User: What is the target, and where does the binder sit on it?

Advisor: The target is the transcriptional regulator MraZ from Cytophagales. The site consists mostly of strands and loops, where charged side chains lie among small nonpolar ones. An 89-residue minibinder meets it with its third and fourth helices.

User: Here are the sequences.

MraZ: MGIFSGRYECKVDPKGRLALPARIKAAIPDSNGDTLVLRHGDDGCLALYPHVEFNKLLNQVNSLSDRDPLHRKIKRAFFEGMTEVELDSAGRFLIPKTFLQAAGIDKDASVNGMGSYVEIWNPDKYTANKIDDNDELTTLMDQNIL

Starting binder: SSKKEEFIEAAKKILEALKAGESAKENQEKFLSLLEEVAETFKGNPYIAGQAENIYAVVKKVQKDLTEDELRHDVMFYLETLIEFLERQ

Backbone model:
């Protein structure tokens, strides 16, 4: 199983397709098949998952009680905000227009590995939100990882 | 002029040939060869070489069962992507 790493500048074509960078595509588990799960990500990005990683989140959501009104609201929002996408033979997939609009993505996208999943960002939003100082990163890791 | 400017002009020539209706498959092969040259020339710059390699991977695998017009438009899109990228470098 590979690790999704790095940041890549990508383009969204007129049909709404994005081509995964070769290193990202190569890290998809061989057992995954040709579909991925796209959902609205944290901080206004999109999140793209292989099935094995998405199933971890799905198991947590499915543990919610259908008899609890709040849990039903959570489940409705979660499943409304996701869709399956299919990779073509060139490693491209269609991003639905509503997802592009929600993330503020037009022609340019930043594709970022997150270890076990991938984020897709408006490039300006990504730049405004990134940690780009290694000393700051080291400090924050020390504070948040035991 | 610089090697980068030479690559931009070469890419623009391929793009104009496609706009003029010249063979999409022949110009796809010319573009793939150009991308190999960009990646080799800039192999000391992972940002430029990496972008050329990513575009190469897509363009090489564009399906052979596409119509001439479909192939033409896909190849033109990635030519424009390379040109725009290099112009910002």
């Amino acid at each position: 199983m590979g690790i999704f790493s790095g940041r890549y500048e990508c383009k969204v074509d007129p049909k709404g397709r994005l081509a995964l960078p070769a290193r990202i595509k190569a890290a998809i588990p061989d057992s995954n098949g040709d579909t991925l799960v796209l959902r609205h990500g944290d901080d206004g990005c999109l999140a793209l998952y292989p099935h094995v990683e998405f199933n971890k989140l799905l198991n947590q959501v499915n543990s919610l009680s259908d008899r609890d009104p709040l849990h039903r609201k959570i489940k409705r929002a979660f499943f409304e905000g996701m869709t399956e996408v299919e990779l073509d033979s060139a490693g491209r997939f269609l991003i639905p227009k509503t997802f592009l609009q929600a993330a503020g993505i037009d022609k340019d996208a930043s594709v970022n590995g997150m270890g076990s999943y991938v984020e897709i960002w408006n490039p300006d939003k990504y730049t405004a939100n990134k940690i780009d100082d290694n000393d700051e990163l080291t400090t924050l890791m020390d504070q948040n990882i035991l | 002029s610089s090697k980068k400017e030479e690559f931009i002009e070469a890419a623009k020539k391929i793009l104009e040939a496609l706009k003029a209706g010249e063979s999409a498959k022949e110009n796809q092969e010319k573009f793939l060869s150009l991308l190999e040259e960009v990646a080799e020339t800039f192999k000391g710059n992972p940002y430029i070489a990496g972008q050329a390699e990513n575009i190469y991977a897509v363009v090489k695998k564009v399906q052979k069962d596409l119509t001439e017009d479909e192939l033409r438009h896909d190849v033109m899109f990635y030519l424009e992507t390379l040109i725009e990228f290099l112009e910002r470098q």

How are the variants judged?

Advisor: All structures and binding outcomes here come from computed models of the interface, not from measurements. Each step alters the current lead, the best design so far, and is compared with it.

User: What does the binder substitution Val62→Leu do?

Advisor: Val62 sits in a loop and grazes MraZ's Ala90. The predicted effect is positive, and Leu62 enters the current lead. Leucine lightly reaches the target's Arg92 as well as Ala90, so its extra length may fill space at the edge of the site.

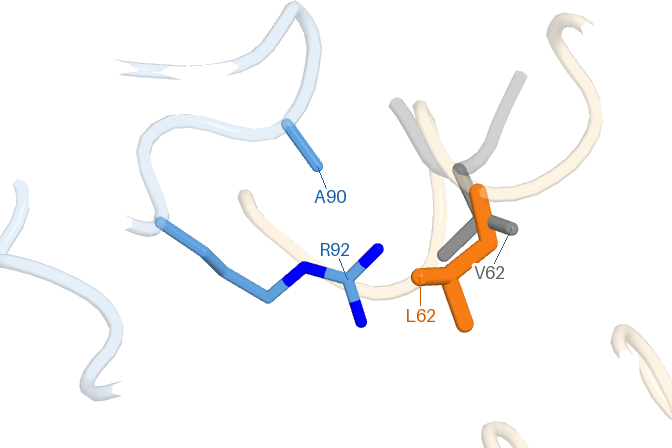
Val62→Leu near MraZ's Ala90 and Arg92, with the old side chain gray, the new one orange and target residues blue. Here and below, any dashes link polar atoms that lie close in one sampled model; the description keeps to bonds found in a majority of the models.

User: And Asp74→Pro with Tyr78→Glu?

Advisor: Both are in helix 4. Asp74 forms salt bridges with the target's Arg17 and Arg92, close to its Asp13, while Tyr78 brushes its Ala19 and Arg92. The predicted effect is strongly negative, and no reliable binding arrangement emerges. Lost salt bridges, proline's strain on a helix or the missing aromatic ring could each contribute.

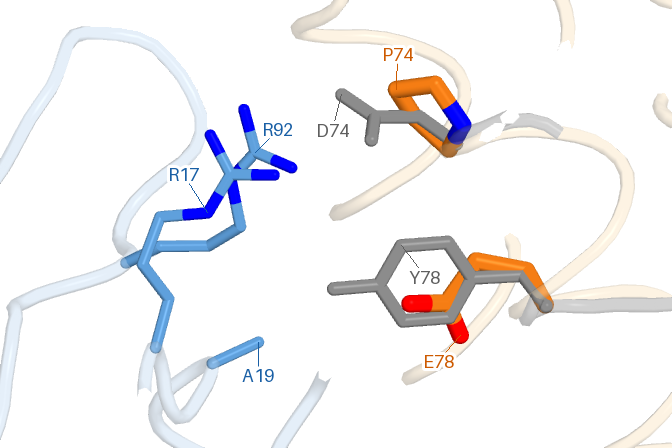
Asp74→Pro and Tyr78→Glu overlaid on the earlier pose, with MraZ's Arg17, Ala19 and Arg92.

User: What about Thr81→Asp?

Advisor: Thr81, in helix 4, rests against MraZ's Lys11. This has a negative predicted effect, so threonine stays. Aspartate still touches Lys11 but forms no salt bridge, suggesting that this position faces the lysine's hydrocarbon stem, a poor partner for a charge.

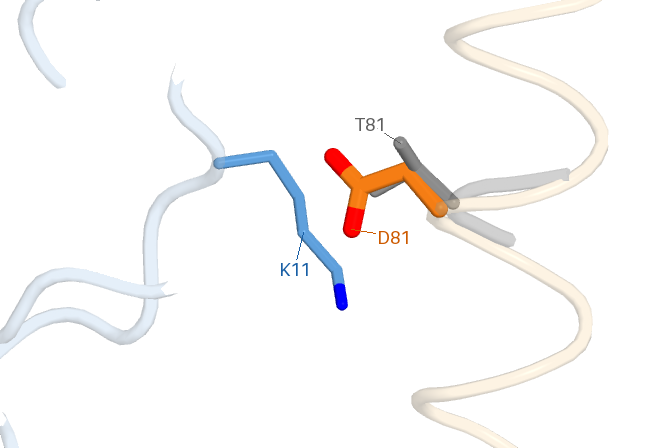
Thr81→Asp beside MraZ's Lys11.

User: How do Leu62→Tyr and Tyr78→Trp fare together?

Advisor: Leu62 lightly touches the target's Ala90 and Arg92, and Tyr78 its Ala19 and Arg92. The pair is strongly negative in the prediction, which cannot place the binder with confidence. The larger rings may crowd the area around Arg92, though neither can be blamed individually.

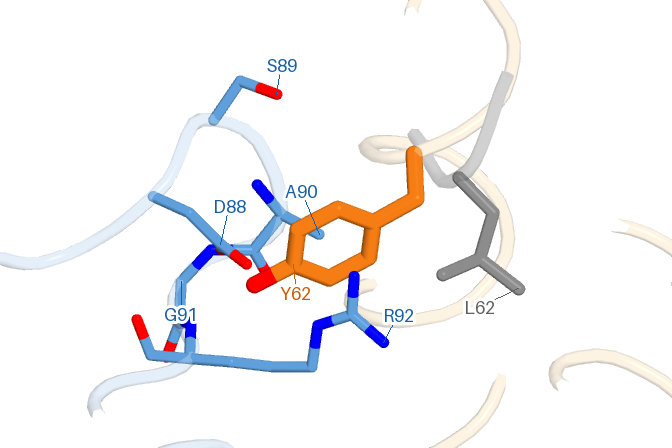
Leu62→Tyr overlaid on the earlier pose, with MraZ's Asp88 through Arg92.

User: What happens with Val58→Thr?

Advisor: Val58, in helix 3, nestles against MraZ's Ala19, Ala90 and Arg92. The predicted effect is neutral, and valine stays. Threonine retains the Ala19 and Arg92 contacts, probably because it has nearly the same branched shape.

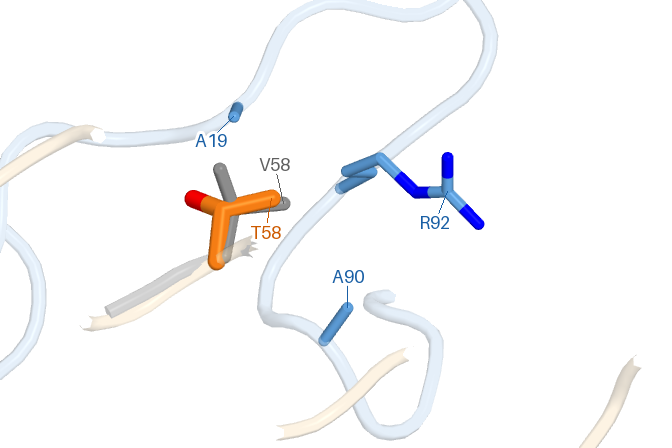
Val58→Thr among MraZ's Ala19, Ala90 and Arg92.

User: And Lys61→Asn with Thr81→Phe?

Advisor: Lys61, in helix 3, lies against the target's Ser89 and Ala90, near the like charge of its Lys25. Thr81 contacts the target's Lys11. Together they have a positive predicted effect, and both join the current lead. Asn61 makes a backbone hydrogen bond to Ser89 and still touches Ala90, while Phe81 covers MraZ's Cys10 and Lys11. Less repulsion or broader nonpolar contact could explain the gain, but this step cannot separate them.

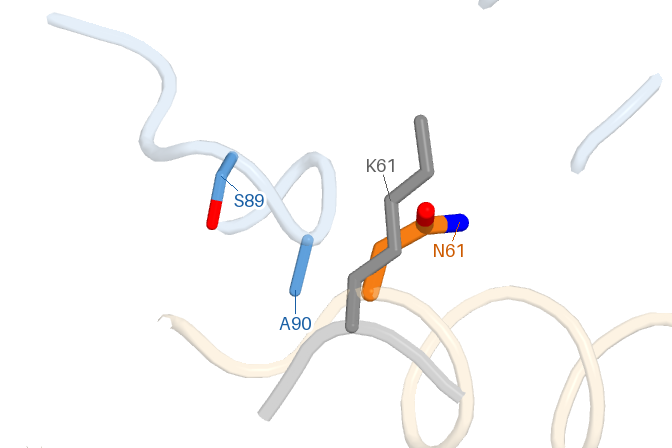
Lys61→Asn beside MraZ's Ser89 and Ala90.

User: What does the reversal Asn61→Lys show?

Advisor: Asn61 has those contacts with Ser89 and Ala90. Reverting it is neutral in the prediction, so the current lead keeps asparagine. Lysine touches Ala90, lacks the hydrogen bond and again approaches MraZ's Lys25. Since that makes little difference, Phe81 probably supplies most of the previous gain.

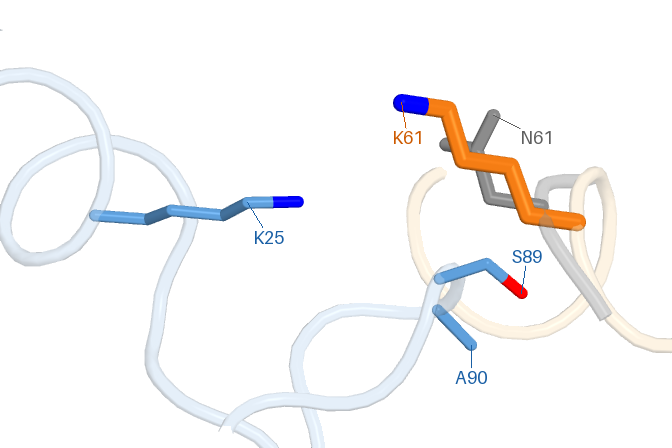
Asn61→Lys with MraZ's Lys25, Ser89 and Ala90.

User: How about Val58→Met?

Advisor: In the current lead, Val58 sits against the target's Ala19 and Arg92. Here the predicted effect is strongly negative. Methionine keeps only the Ala19 contact. Given that threonine is tolerated, the space seems to suit a short, branched side chain better than a long one.

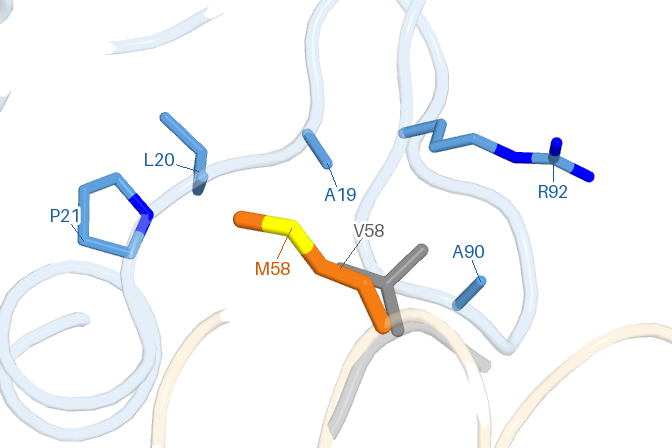
Val58→Met with MraZ's Ala19, Leu20, Pro21, Ala90 and Arg92.

User: And Phe85→Tyr?

Advisor: Phe85, in helix 4, only skims MraZ's Glu9. Predicted binding is essentially unchanged, and phenylalanine stays. Tyrosine skims Glu9 too, so its hydroxyl appears to add little. The binder's Tyr47 loses its hydrogen bond to Glu9 without evident net cost.

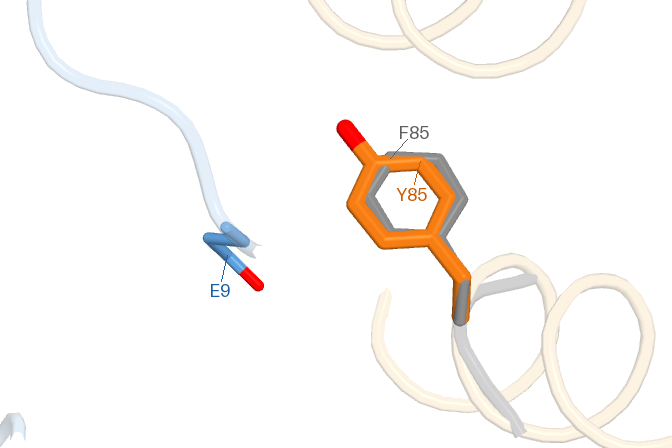
Phe85→Tyr near MraZ's Glu9.

User: What does Asn61→Met do?

Advisor: Asn61 has its backbone hydrogen bond to the target's Ser89 and leans on Ala90. The predicted effect is neutral, leaving the current lead as it is. Methionine keeps only the Ala90 contact, another hint that the bond is dispensable.

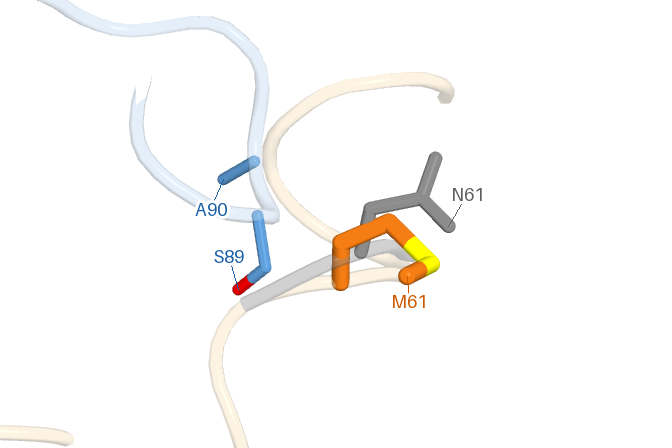
Asn61→Met beside MraZ's Ser89 and Ala90.

User: And Gln63→Pro?

Advisor: Gln63 is a loop residue in slight contact with MraZ's Asp88 and Ser89. The prediction shows a positive effect, so Pro63 is carried forward. Proline keeps those light contacts and adds one with the target's Arg92. They hardly explain the gain, but proline's restricted backbone may steady the loop in a suitable shape.

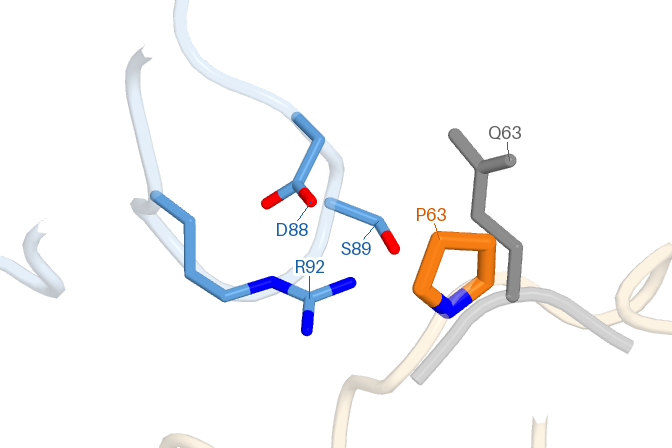
Gln63→Pro near MraZ's Asp88, Ser89 and Arg92.

User: What about Phe81→Glu?

Advisor: Phe81 lies across the target's Cys10 and Lys11. Its replacement has a negative predicted effect. Glutamate touches only Lys11, and the binder's Gln51 loses a hydrogen bond to the backbone of MraZ's Glu9. As with aspartate, an opposite charge near Lys11 seems a poor trade for nonpolar contact.

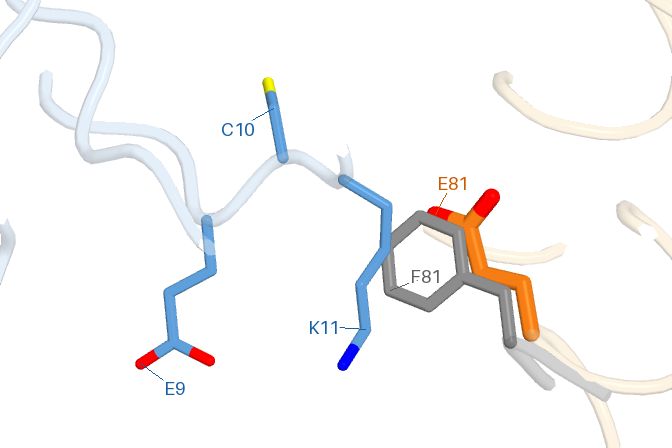
Phe81→Glu with MraZ's Glu9, Cys10 and Lys11.

User: How do Tyr47→Asn and Leu71→Val fare?

Advisor: In the current lead, neither Tyr47 in helix 3 nor Leu71 in helix 4 touches MraZ consistently. Their combined predicted effect is neutral, and neither substitution is kept. The new residues make no lasting contact either, which probably explains the indifference.

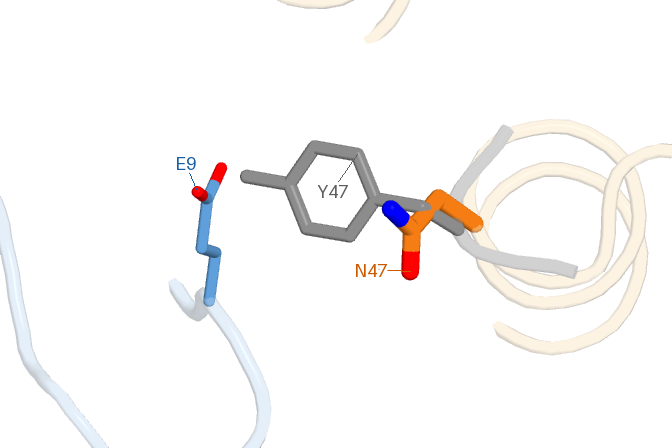
Tyr47→Asn shown with MraZ's Glu9.

User: And Phe81→Tyr with Glu84→Asp?

Advisor: Phe81 covers the target's Cys10 and Lys11. Glu84, a turn further along helix 4, forms a salt bridge with that lysine and lies near MraZ's Asp108. This step comes out negative in the prediction. Tyr81 retains Lys11 and hydrogen bonds to the backbone of the target's Glu9 but loses Cys10, while Asp84 keeps the salt bridge. The cost could come from the lost packing, the shorter acid or both.

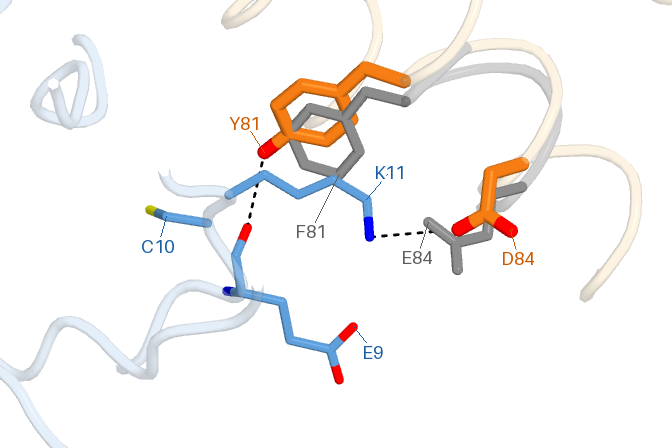
Phe81→Tyr and Glu84→Asp with MraZ's Glu9, Cys10 and Lys11.

User: What happens with Phe77→Met?

Advisor: Phe77, in helix 4, spreads over MraZ's Lys11, Val12, Asp13 and Pro14. The predicted effect is strongly negative. Methionine reaches only Asp13, suggesting that a slim, flexible chain cannot cover this stretch as a flat ring does.

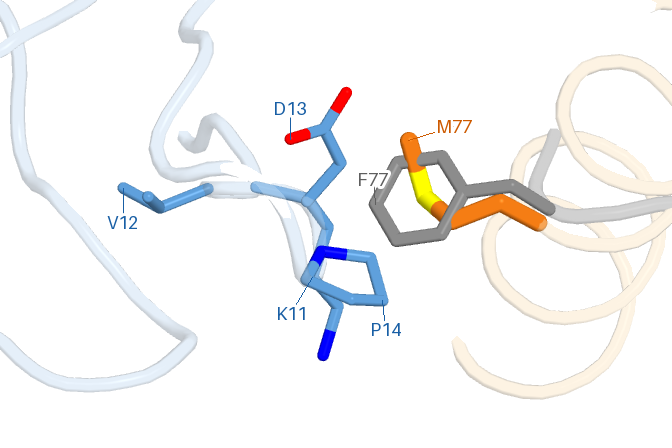
Phe77→Met against MraZ's Lys11 through Pro14.

User: And Phe81→Lys?

Advisor: Phe81 still rests on the target's Cys10 and Lys11. A strongly negative predicted effect follows, with no dependable placement of the binder. Lysine probably both sacrifices the ring's packing and brings a repelling charge toward Lys11.

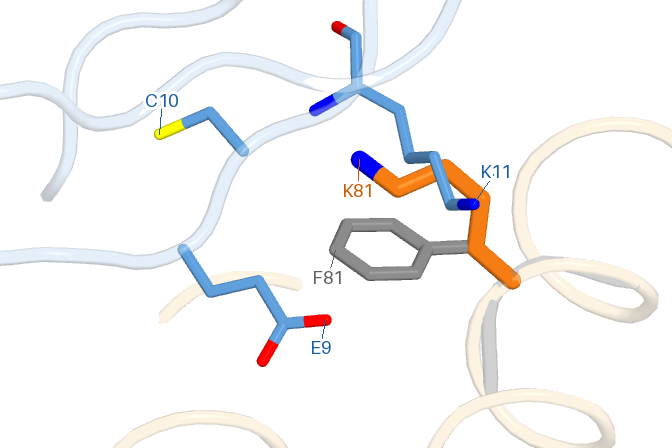
Phe81→Lys overlaid on the earlier pose, with MraZ's Glu9, Cys10 and Lys11.

User: What does Tyr47→Ala do?

Advisor: Tyr47 has no persistent partner on MraZ in the current lead. Trimming it is neutral in the prediction, and tyrosine stays. Alanine has no such partner either, so the ring seems to contribute little to the interface.

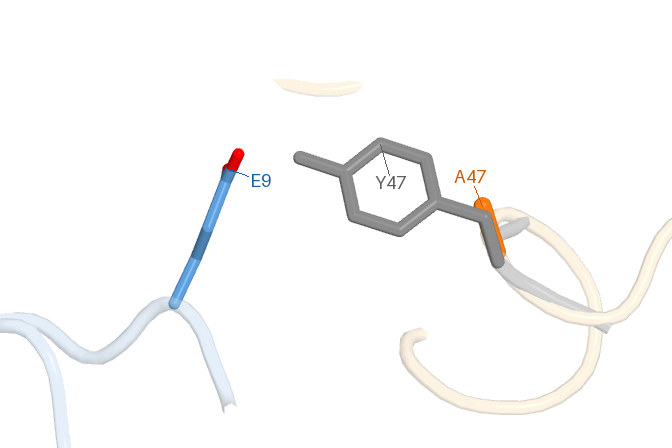
Tyr47→Ala shown with MraZ's Glu9.

User: How about Asn61→Leu?

Advisor: Asn61 now makes backbone hydrogen bonds with both Ser89 and Ala90 of the target, and rests against Ala90. The predicted effect is neutral, so asparagine remains. Leucine preserves all these contacts, plausibly because backbone bonds need no particular side chain.

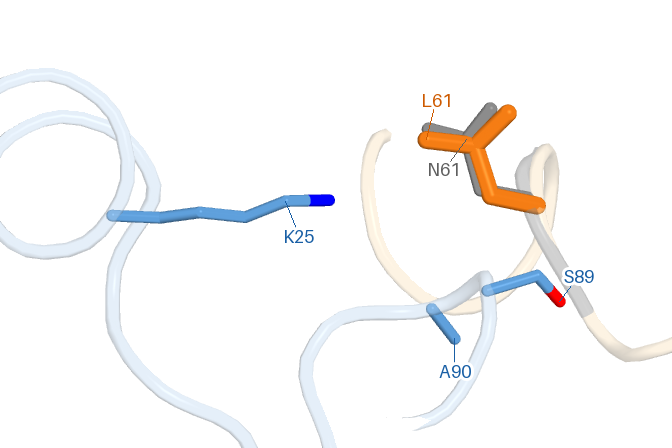
Asn61→Leu with MraZ's Lys25, Ser89 and Ala90.

User: And Asn61→His?

Advisor: Asn61 starts from the same contacts with MraZ's Ser89 and Ala90. Predicted binding again holds level, and the substitution is not kept. Histidine reproduces the bonds and the packing, consistent with a position that tolerates varied chemistry.

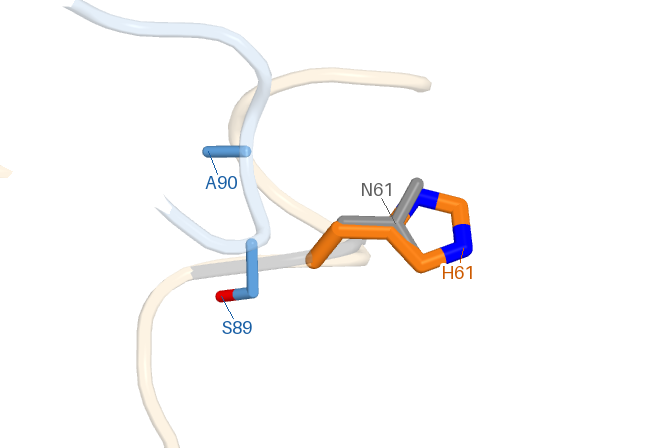
Asn61→His beside MraZ's Ser89 and Ala90.

User: Which design ranks best overall?

Advisor: It is the one carrying Lys61→Asn, Val62→Leu, Gln63→Pro and Thr81→Phe. Relative to the start, their predicted effect is strongly positive, and the interface is modelled with confidence.

Its sequence is: SSKKEEFIEAAKKILEALKAGESAKENQEKFLSLLEEVAETFKGNPYIAGQAENIYAVVKNLPKDLTEDELRHDVMFYLEFLIEFLERQ

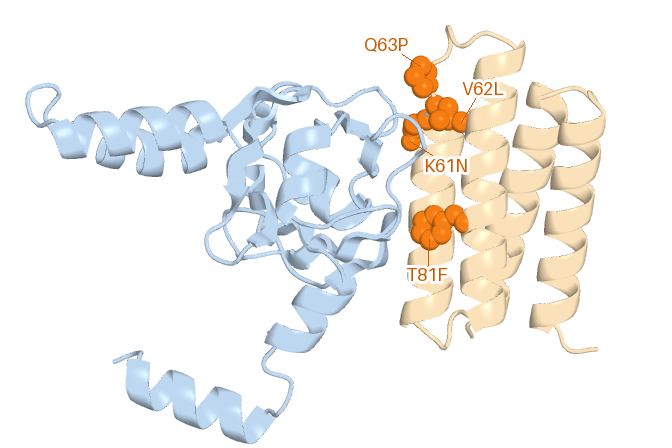
The whole final complex, with MraZ pale blue, the binder pale orange and side chains that differ from the start as orange spheres.

User: So what does this target want from a binder?

Advisor: The predictions favor phenylalanines at binder positions 77 and 81, covering MraZ from Cys10 to Pro14, and a compact valine or threonine at 58 against its Ala19 and Arg92. In the binder's loop they favor leucine at 62 and proline at 63.

Polar contacts surround this packing in the model. The binder's Asp74 pairs with MraZ's Arg17 and Arg92, Glu84 with its Lys11, and Arg88 with its Glu9. The binder's Gln51 and Asn54 hydrogen bond to the target's backbone at Glu9 and Ala22, respectively. None of these binder residues is substituted alone, so their individual worth is uncertain. Binder positions 47 and 61 tolerate varied side chains, and 85 accepts tyrosine.

The predictions disfavor either charge at 81 and methionine at 58 or 77. They also weigh against three paired changes: proline at 74 with glutamate at 78, bulkier aromatic residues at both 62 and 78, and tyrosine at 81 with aspartate at 84.